The surface our nanobody covered on aminodeoxychorismate lyase took in a proline-rich loop, strands bearing arginines, and a helix with exposed hydrophobic side chains. The framework lay against the loop, while CDR3 reached toward the strands and the helix. All structures were modelled, and the effects on binding were estimates, never tested at the bench.

The target sequence was: MTRRIELNGDPLGPDAFVAGMTSYGHFTAMQVRDGRVRGLAYHLERLATSTRLLFGTDLDVDLVRSYVRRAIAGEPELSVRVLVLTRSFAEPMTPEILVRTLPPHPPEPAPLRLGTVRYQRDLPQVKHLGTFGLIYHARQAELAGYDDALFVDPAGRISEASVWNAGFLAGDTVVWPEAAVLPGITMLVQKEALRRLGVPQETREVRPADLRGFDAMFVTNSETPGRAVASVDDLVLPPADRAVELLAKAYETVPWDEI

The starting nanobody was: EVQLVESGGGLVQPGGSLRLSCAASGFDIRFYSISWVRQAPGKGLEWIGRINQNGHTSYNPSLKSLVTISRDNSKNTLYLQMNSLRAEDTATYYCARMGGGWLNDLSIWGQGTTVTVSS

Co-folded model of the target and the binder:
Amino acid sequence: MTRRIELNGDPLGPDAFVAGMTSYGHFTAMQVRDGRVRGLAYHLERLATSTRLLFGTDLDVDLVRSYVRRAIAGEPELSVRVLVLTRSFAEPMTPEILVRTLPPHPPEPAPLRLGTVRYQRDLPQVKHLGTFGLIYHARQAELAGYDDALFVDPAGRISEASVWNAGFLAGDTVVWPEAAVLPGITMLVQKEALRRLGVPQETREVRPADLRGFDAMFVTNSETPGRAVASVDDLVLPPADRAVELLAKAYETVPWDEI
Amino acid sequence: EVQLVESGGGLVQPGGSLRLSCAASGFDIRFYSISWVRQAPGKGLEWIGRINQNGHTSYNPSLKSLVTISRDNSKNTLYLQMNSLRAEDTATYYCARMGGGWLNDLSIWGQGTTVTVSS
């Protein structure tokens, strides 16, 4: 499998190190098969919105697509990261497009053990490059015997994990936490797919004390349409097989979009 | 340089057992989470399991009863023990030092070792 890094469509030169150092930028992660991805419009919209927010400029999404197609170079299966960043903070800032290709990352189906931590990302609606807090808290959770950290915001609400959106099952209803979270592309496509399947959904505040009342907890990200959560802190949760199967069924209805 | 090298693959009969090795160089396996992953011919990658820094293992539930991951820190080597092998276990097996989602960029993969389960 070939790893590629291209800046504005060109192979990365030795000066590109500076482009990454600022952490002032944003990205998206795609699981690509035969030049296609689920949720392409969501990916492009989030990139465009975050570019306006962080840089005050418009992103040429057709150029993003062409750079992604070039970087794929006909590989049938890979993971792709698209970063939008800048080498200059002089106004007006010019968004620069960095595309990375990686070997595909297979889903890890083992249920997660999460440890709660009081933490909220800056600008949680943006998938920004300021990932220090994510790395730090995920590592501390692992050292404490968990698989990842589960974030609890200043108001005491469960929001998200280091690389996951969270969700819950109550009876036949999928519950999404009401808190400031990343609008993860997989969460967005699952919400649409569940709606098409007639699955009831609600968004409401969820606190650690509420967890005993749910039939399941799951997480999602671009690599995993739904993954069971086995425990949060000392609380063992019910088996999430039904929730994971429902999410897999819903995800199978999501079309593959040509990049 | 940082490397992972798998070995121990080969032909095995159905019902048999096989132990694969993953020798690490250029880093100490005690300080990283390392996974075993496989790819059957014409199929996508399948995650088998992981051993974390503190020695905890996690397994793909569909494989949990058939596989065991262990390590020998003195040899800087991981192992994958596979039992009750079936034709469907025919695959190339990789070990990988993987970061997880956003840390996937830092992944190091071996070249793989091939296991064929056939009469």

Numbering ran sequentially along each chain, with no antibody scheme.

## Variant 1

We began with H to R at position 56, N to Q at 104 and L to D at 106. The histidine had hydrogen-bonded to target R113, the asparagine had rested on target H105, and the leucine had no steady partner. The predicted effect on affinity was beneficial, and this became the working design.

Binder D106 formed salt bridges with target R3 and R100, R56 reached the backbone of target G145, and Q104 made only glancing contact. An acid beside two arginines plausibly helped, although no change was tested alone.

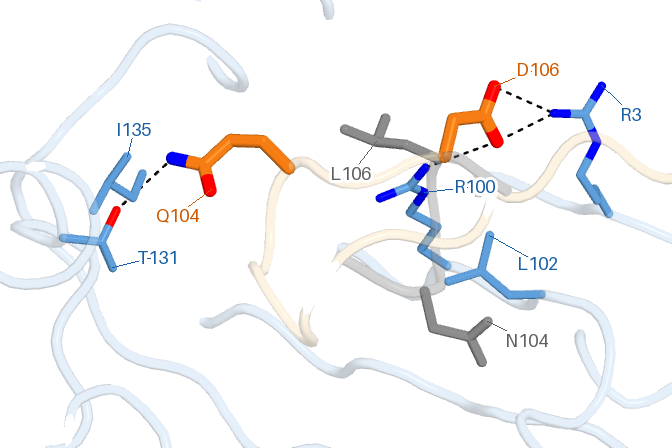
N to Q at 104 and L to D at 106 near target R3, R100, T131 and I135, with the old binder laid onto the new pose, old side chains gray, new ones orange and target residues blue. Only one of the repeated predictions is pictured each time, with dashes for its possible hydrogen bonds; the text counts only contacts that most of the models share.

## Variant 2

Next came R to N at position 56, Y to L at 59 and L to Y at 103. On the target, the arginine had touched R113 and G145, the tyrosine had grazed A110, and the leucine had packed against F27 and L83. Predicted binding was weaker than the working design's.

All three new residues barely met the target. Binder position 103 lost its packing and backbone hydrogen bonds, and D106 its salt bridges, perhaps because tyrosine fitted poorly and shifted CDR3.

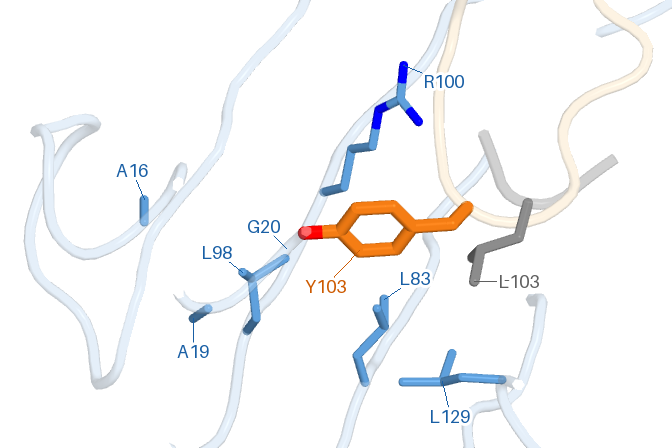
L to Y at 103, with target G20, L83, R100 and L129.

## Variant 3

The changes here were G to V at position 101 and D to W at 105. The glycine had skimmed target R81 and V163, and the aspartate's backbone had hydrogen-bonded to target R100. In simulations of the complex, this variant was predicted to bind less favorably than the working design.

Neither larger side chain found firm packing. The backbone bond disappeared, as did the bridge from binder D106 to target R3, suggesting that the bulk disturbed the loop.

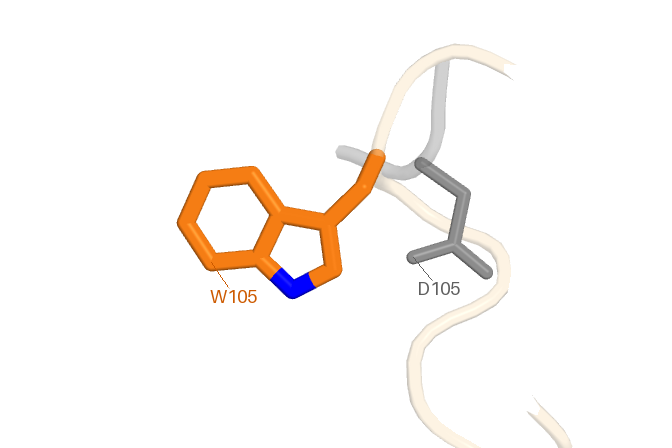
D to W at 105, with no target residue near enough to draw.

## Variant 4

This variant carried Q to F at position 53 and L to P at 103. The glutamine had no lasting contact, while the leucine sat against target F27 and L83. On modelled binding, the variant outperformed the working design and replaced it.

Binder F53 lay across R139, E142 and L143 of the target helix. Binder P103 nestled against target F27, L129 and T131, keeping a backbone bond to R100. The aromatic ring probably buried more surface, and proline may have steadied CDR3.

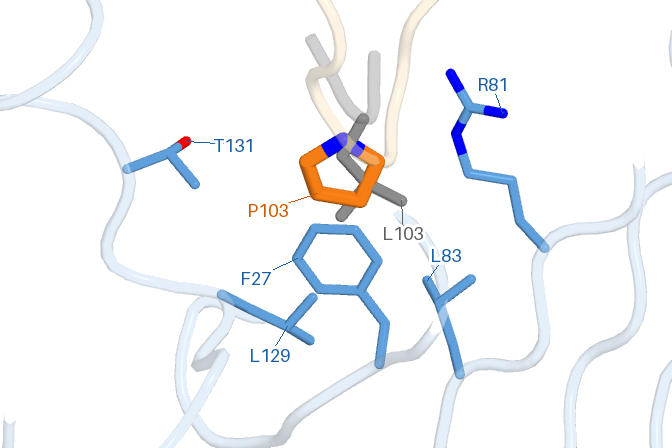
L to P at 103, with target F27, L83, L129 and T131.

## Variant 5

Then came F to Y at position 53 and G to S at 101. The phenylalanine had covered target R139, E142 and L143, and the glycine had brushed target F27, R81 and V163. The computed effect on affinity was detrimental.

Binder S101 gained packing against target V163, but Y53 scarcely touched the helix. The ring's added hydroxyl may have been hard to accommodate there.

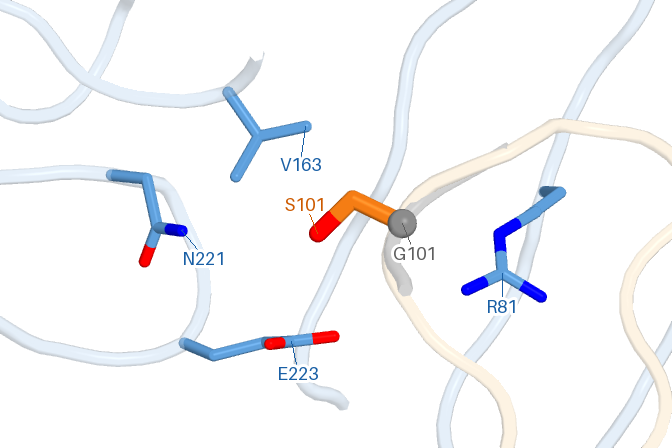
G to S at 101, with target R81, V163, N221 and E223.

## Variant 6

We turned to N to V at position 54 and W to Y at 102. The asparagine had hydrogen-bonded to the backbone of target E142, and the tryptophan had contacted target L134, I135, A138 and V163. Binding was predicted to be stronger than the working design's, and both changes were carried forward.

Binder V54 met target L143, Y102 settled against target T131, L134, I135 and V163, and N52 gained a hydrogen bond to target E142. A closer fit along the helix was a likely reason, with either change possibly responsible.

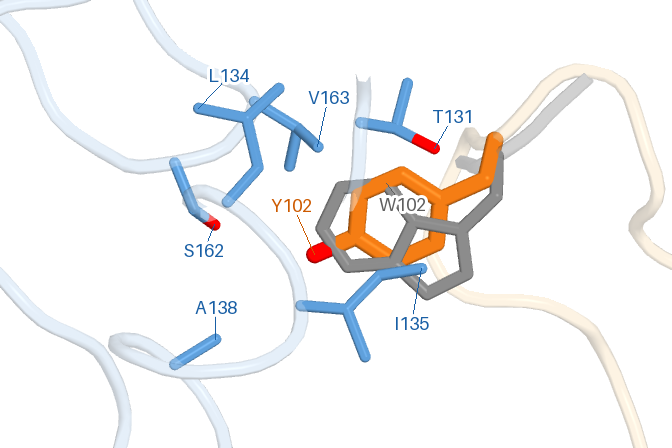
W to Y at 102, with target T131, L134, I135 and V163.

## Variant 7

Two arginines changed, R to Y at position 50 and R to K at 56. They had formed salt bridges with target E108 and D147, respectively, despite nearby target arginines. In simulations, the variant was predicted to bind far less favorably than the working design.

Both bridges vanished. Binder Y50 only grazed target D147, K56 bonded to the backbone of target G145, and some framework packing was lost. The arginines had probably helped to position the nanobody.

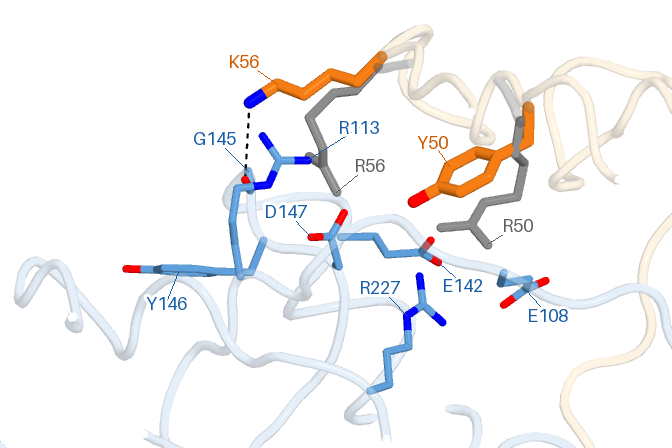
R to Y at 50 and R to K at 56, with target E108, R113, G145 and D147.

## Variant 8

The next pair was R to N at position 56 and P to Q at 103. The arginine had engaged target R113 and D147, and the proline target F27, L83, L129 and T131. On computed binding, this nanobody underperformed the working design.

Binder N56 lacked the salt bridge, Q103 left the hydrophobic patch, and Y102 shifted toward target R139 and E142. A polar amide presumably suited that patch poorly.

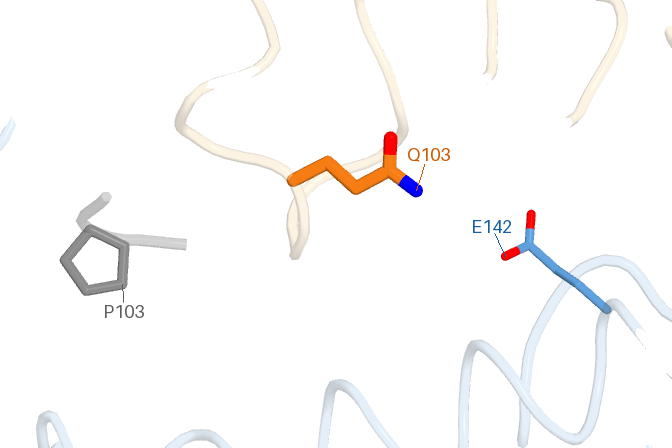
P to Q at 103, with target E142 and the old binder laid onto the new pose.

## Variant 9

Here we had D to A at position 105 and S to D at 107. The aspartate's backbone had bonded to target R100, and the serine had leaned on target P103. Essentially no effect on affinity was expected, and the working design stayed.

Binder A105 kept the backbone bond, suggesting that the acid was dispensable. Binder D107 added hydrogen bonds to target R3 and H105, whose value may have been offset by the cost of shedding water.

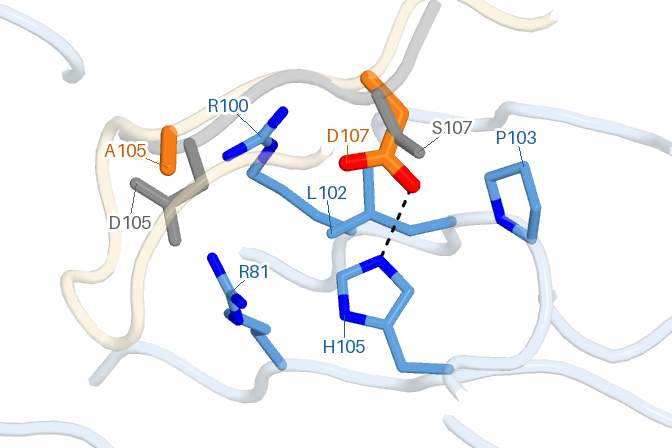
D to A at 105 and S to D at 107, with target R100, P103 and H105.

## Variant 10

This one combined N to D at position 52 with I to L at 108. The asparagine had hydrogen-bonded to target E142, and the isoleucine had just reached target R3. Modelled binding was weaker than the working design's.

Neither new residue held a contact, and binder V54 came off target L143. Aspartate lacked the amide's hydrogen-bond donor and probably repelled the target glutamate.

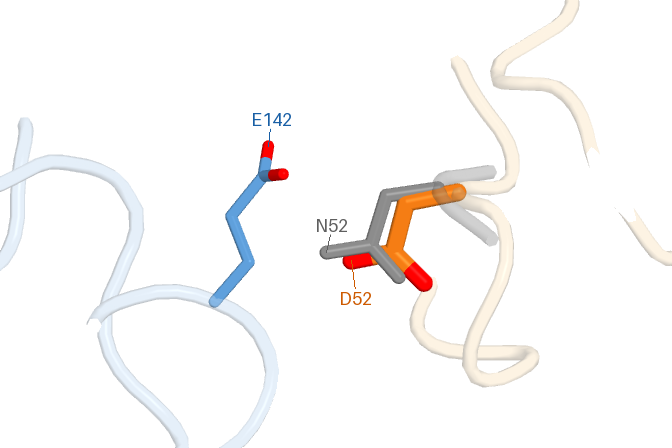
N to D at 52, with target E142.

## Variant 11

Next were Y to F at position 102 and P to W at 103. The tyrosine had lain against the target's helix and V163, and the proline against target F27, L83, L129 and T131. From the simulated complex, this variant was expected to bind less favorably than the working design.

Binder F102 took over much of the proline's site, while W103 met target G20 and L83. The bulky tryptophan may have pushed the loop out of register, sacrificing its helix contacts.

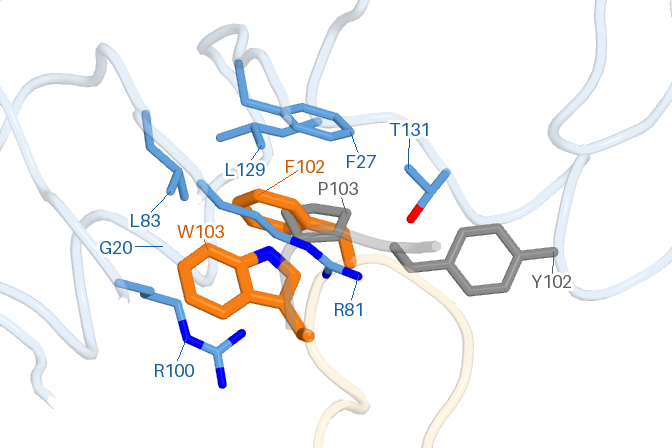
Y to F at 102 and P to W at 103, with target G20, F27, L83 and L129.

## Variant 12

Three changes came together: S to R at position 33, V to Y at 54 and P to M at 103. On the target, the serine had brushed E142, the valine had touched L143, and the proline had occupied the patch around F27. Assessed computationally, the variant fell far short of the working design.

Binder R33 gained a salt bridge to target E142, and Y54 and M103 kept most of the earlier contacts. Some packing was lost, including binder F53 against target L143, but the contacts did not explain so large a drop.

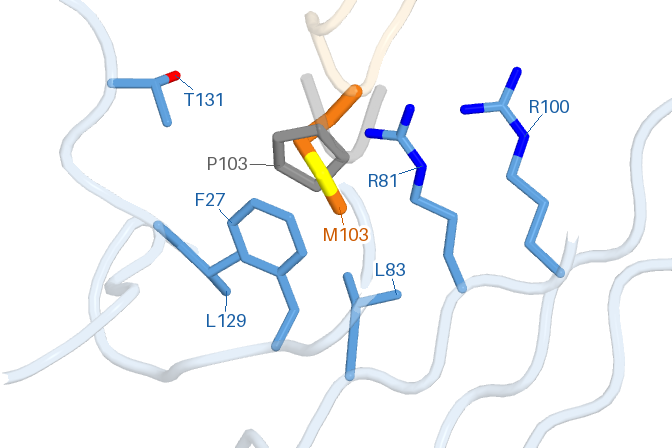
P to M at 103, with target F27, L83, R100 and L129.

## Variant 13

We then saw D to P at position 105 and D to S at 106. The first aspartate had made a backbone bond to target R100, the second a salt bridge to target R3. The expected effect on affinity was detrimental.

Both interactions faded to light contact. Serine had no charge to offer and proline restricted the backbone, so either could have been the cause.

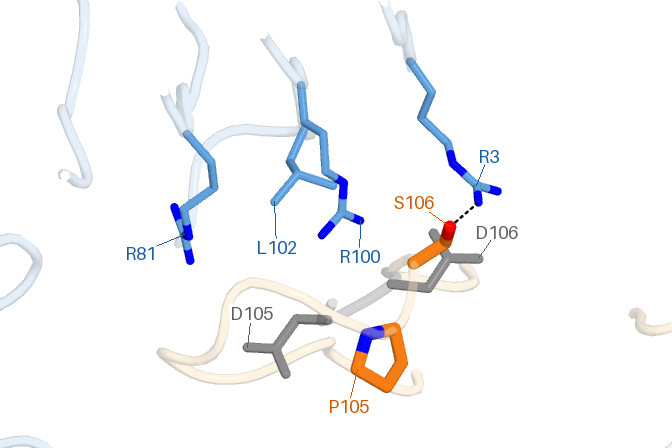
D to P at 105 and D to S at 106, with target R3, R81, R100 and L102.

## Variant 14

This variant brought S to T at position 33, F to M at 53 and P to N at 103. The serine had skimmed target E142, the phenylalanine had spanned target R139, E142 and L143, and the proline had covered the hydrophobic patch. Predicted binding was far weaker than the working design's.

Binder T33 and N103 held no steady contact, and M53 kept only target E142. Weakening two packing sites at once probably outweighed the new contacts elsewhere.

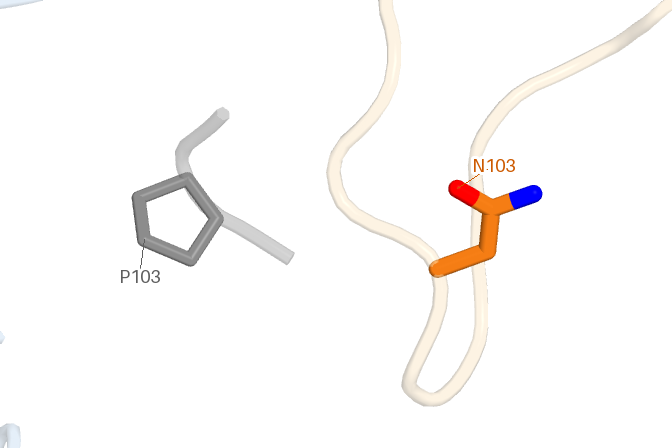
P to N at 103, with the old binder laid onto the new pose and no target residue near enough to draw.

## Variant 15

The changes were R to F at position 56 and Y to S at 102. The arginine had engaged target R113 and D147, and the tyrosine target T131, L134, I135 and V163. In the modelled complex, this variant was predicted to bind less favorably than the working design.

Binder F56 rested on target G145, and S102 made just a backbone bond to target R81. These seemed poor substitutes for a salt bridge and aromatic packing.

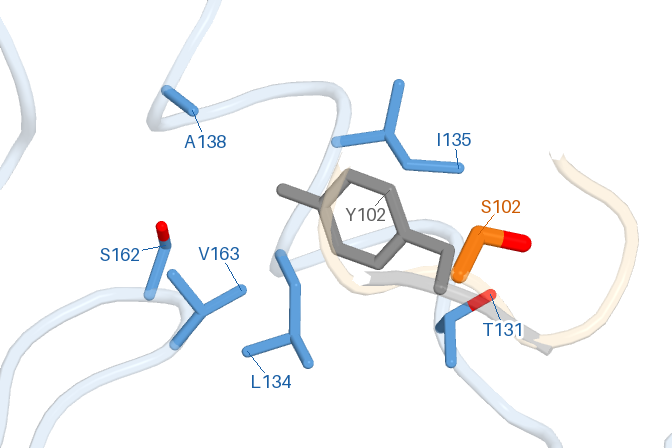
Y to S at 102, with target T131, L134, I135 and V163.

## What the predictions favored

The best design overall was variant 6, which included the changes from variants 1 and 4. It had a confidently modelled interface and was predicted to bind far better than the start.

Its sequence was: EVQLVESGGGLVQPGGSLRLSCAASGFDIRFYSISWVRQAPGKGLEWIGRINFVGRTSYNPSLKSLVTISRDNSKNTLYLQMNSLRAEDTATYYCARMGGGYPQDDSIWGQGTTVTVSS

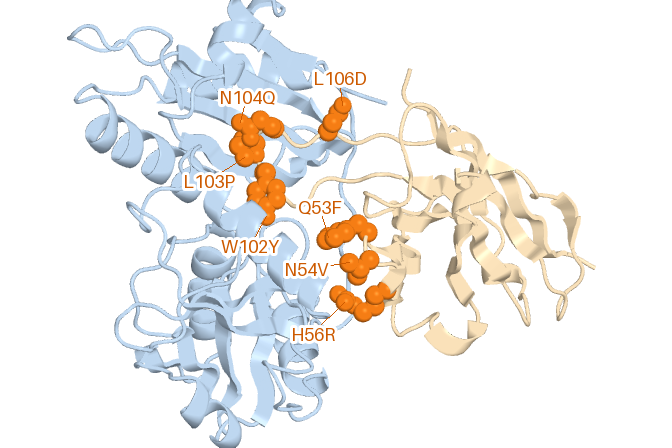
The final complex, with the target pale blue, the binder pale orange and side chains differing from the start as orange spheres.

Because changes came in groups, each position's role remained an inference. In CDR3, the predictions favored an aromatic tyrosine at 102 against target L134, I135 and V163, a compact proline at 103 against target F27, L83 and L129, and an acid at 106 facing target R3. Binder position 105 appeared to contribute mainly through its backbone.

In CDR2, they favored phenylalanine at 53 and valine at 54 around target L143, a neutral hydrogen-bond donor at 52 for target E142, and arginines at 50 and 56 for target E108 and D147. The framework's V37, L45, W47 and P61 supplied nonpolar packing against the proline-rich loop.

The predictions went against variants that gave up those salt bridges, set an acid opposite target E142, added bulk at binder positions 101 and 105, removed the ring at 102, or put a polar or larger side chain at 103.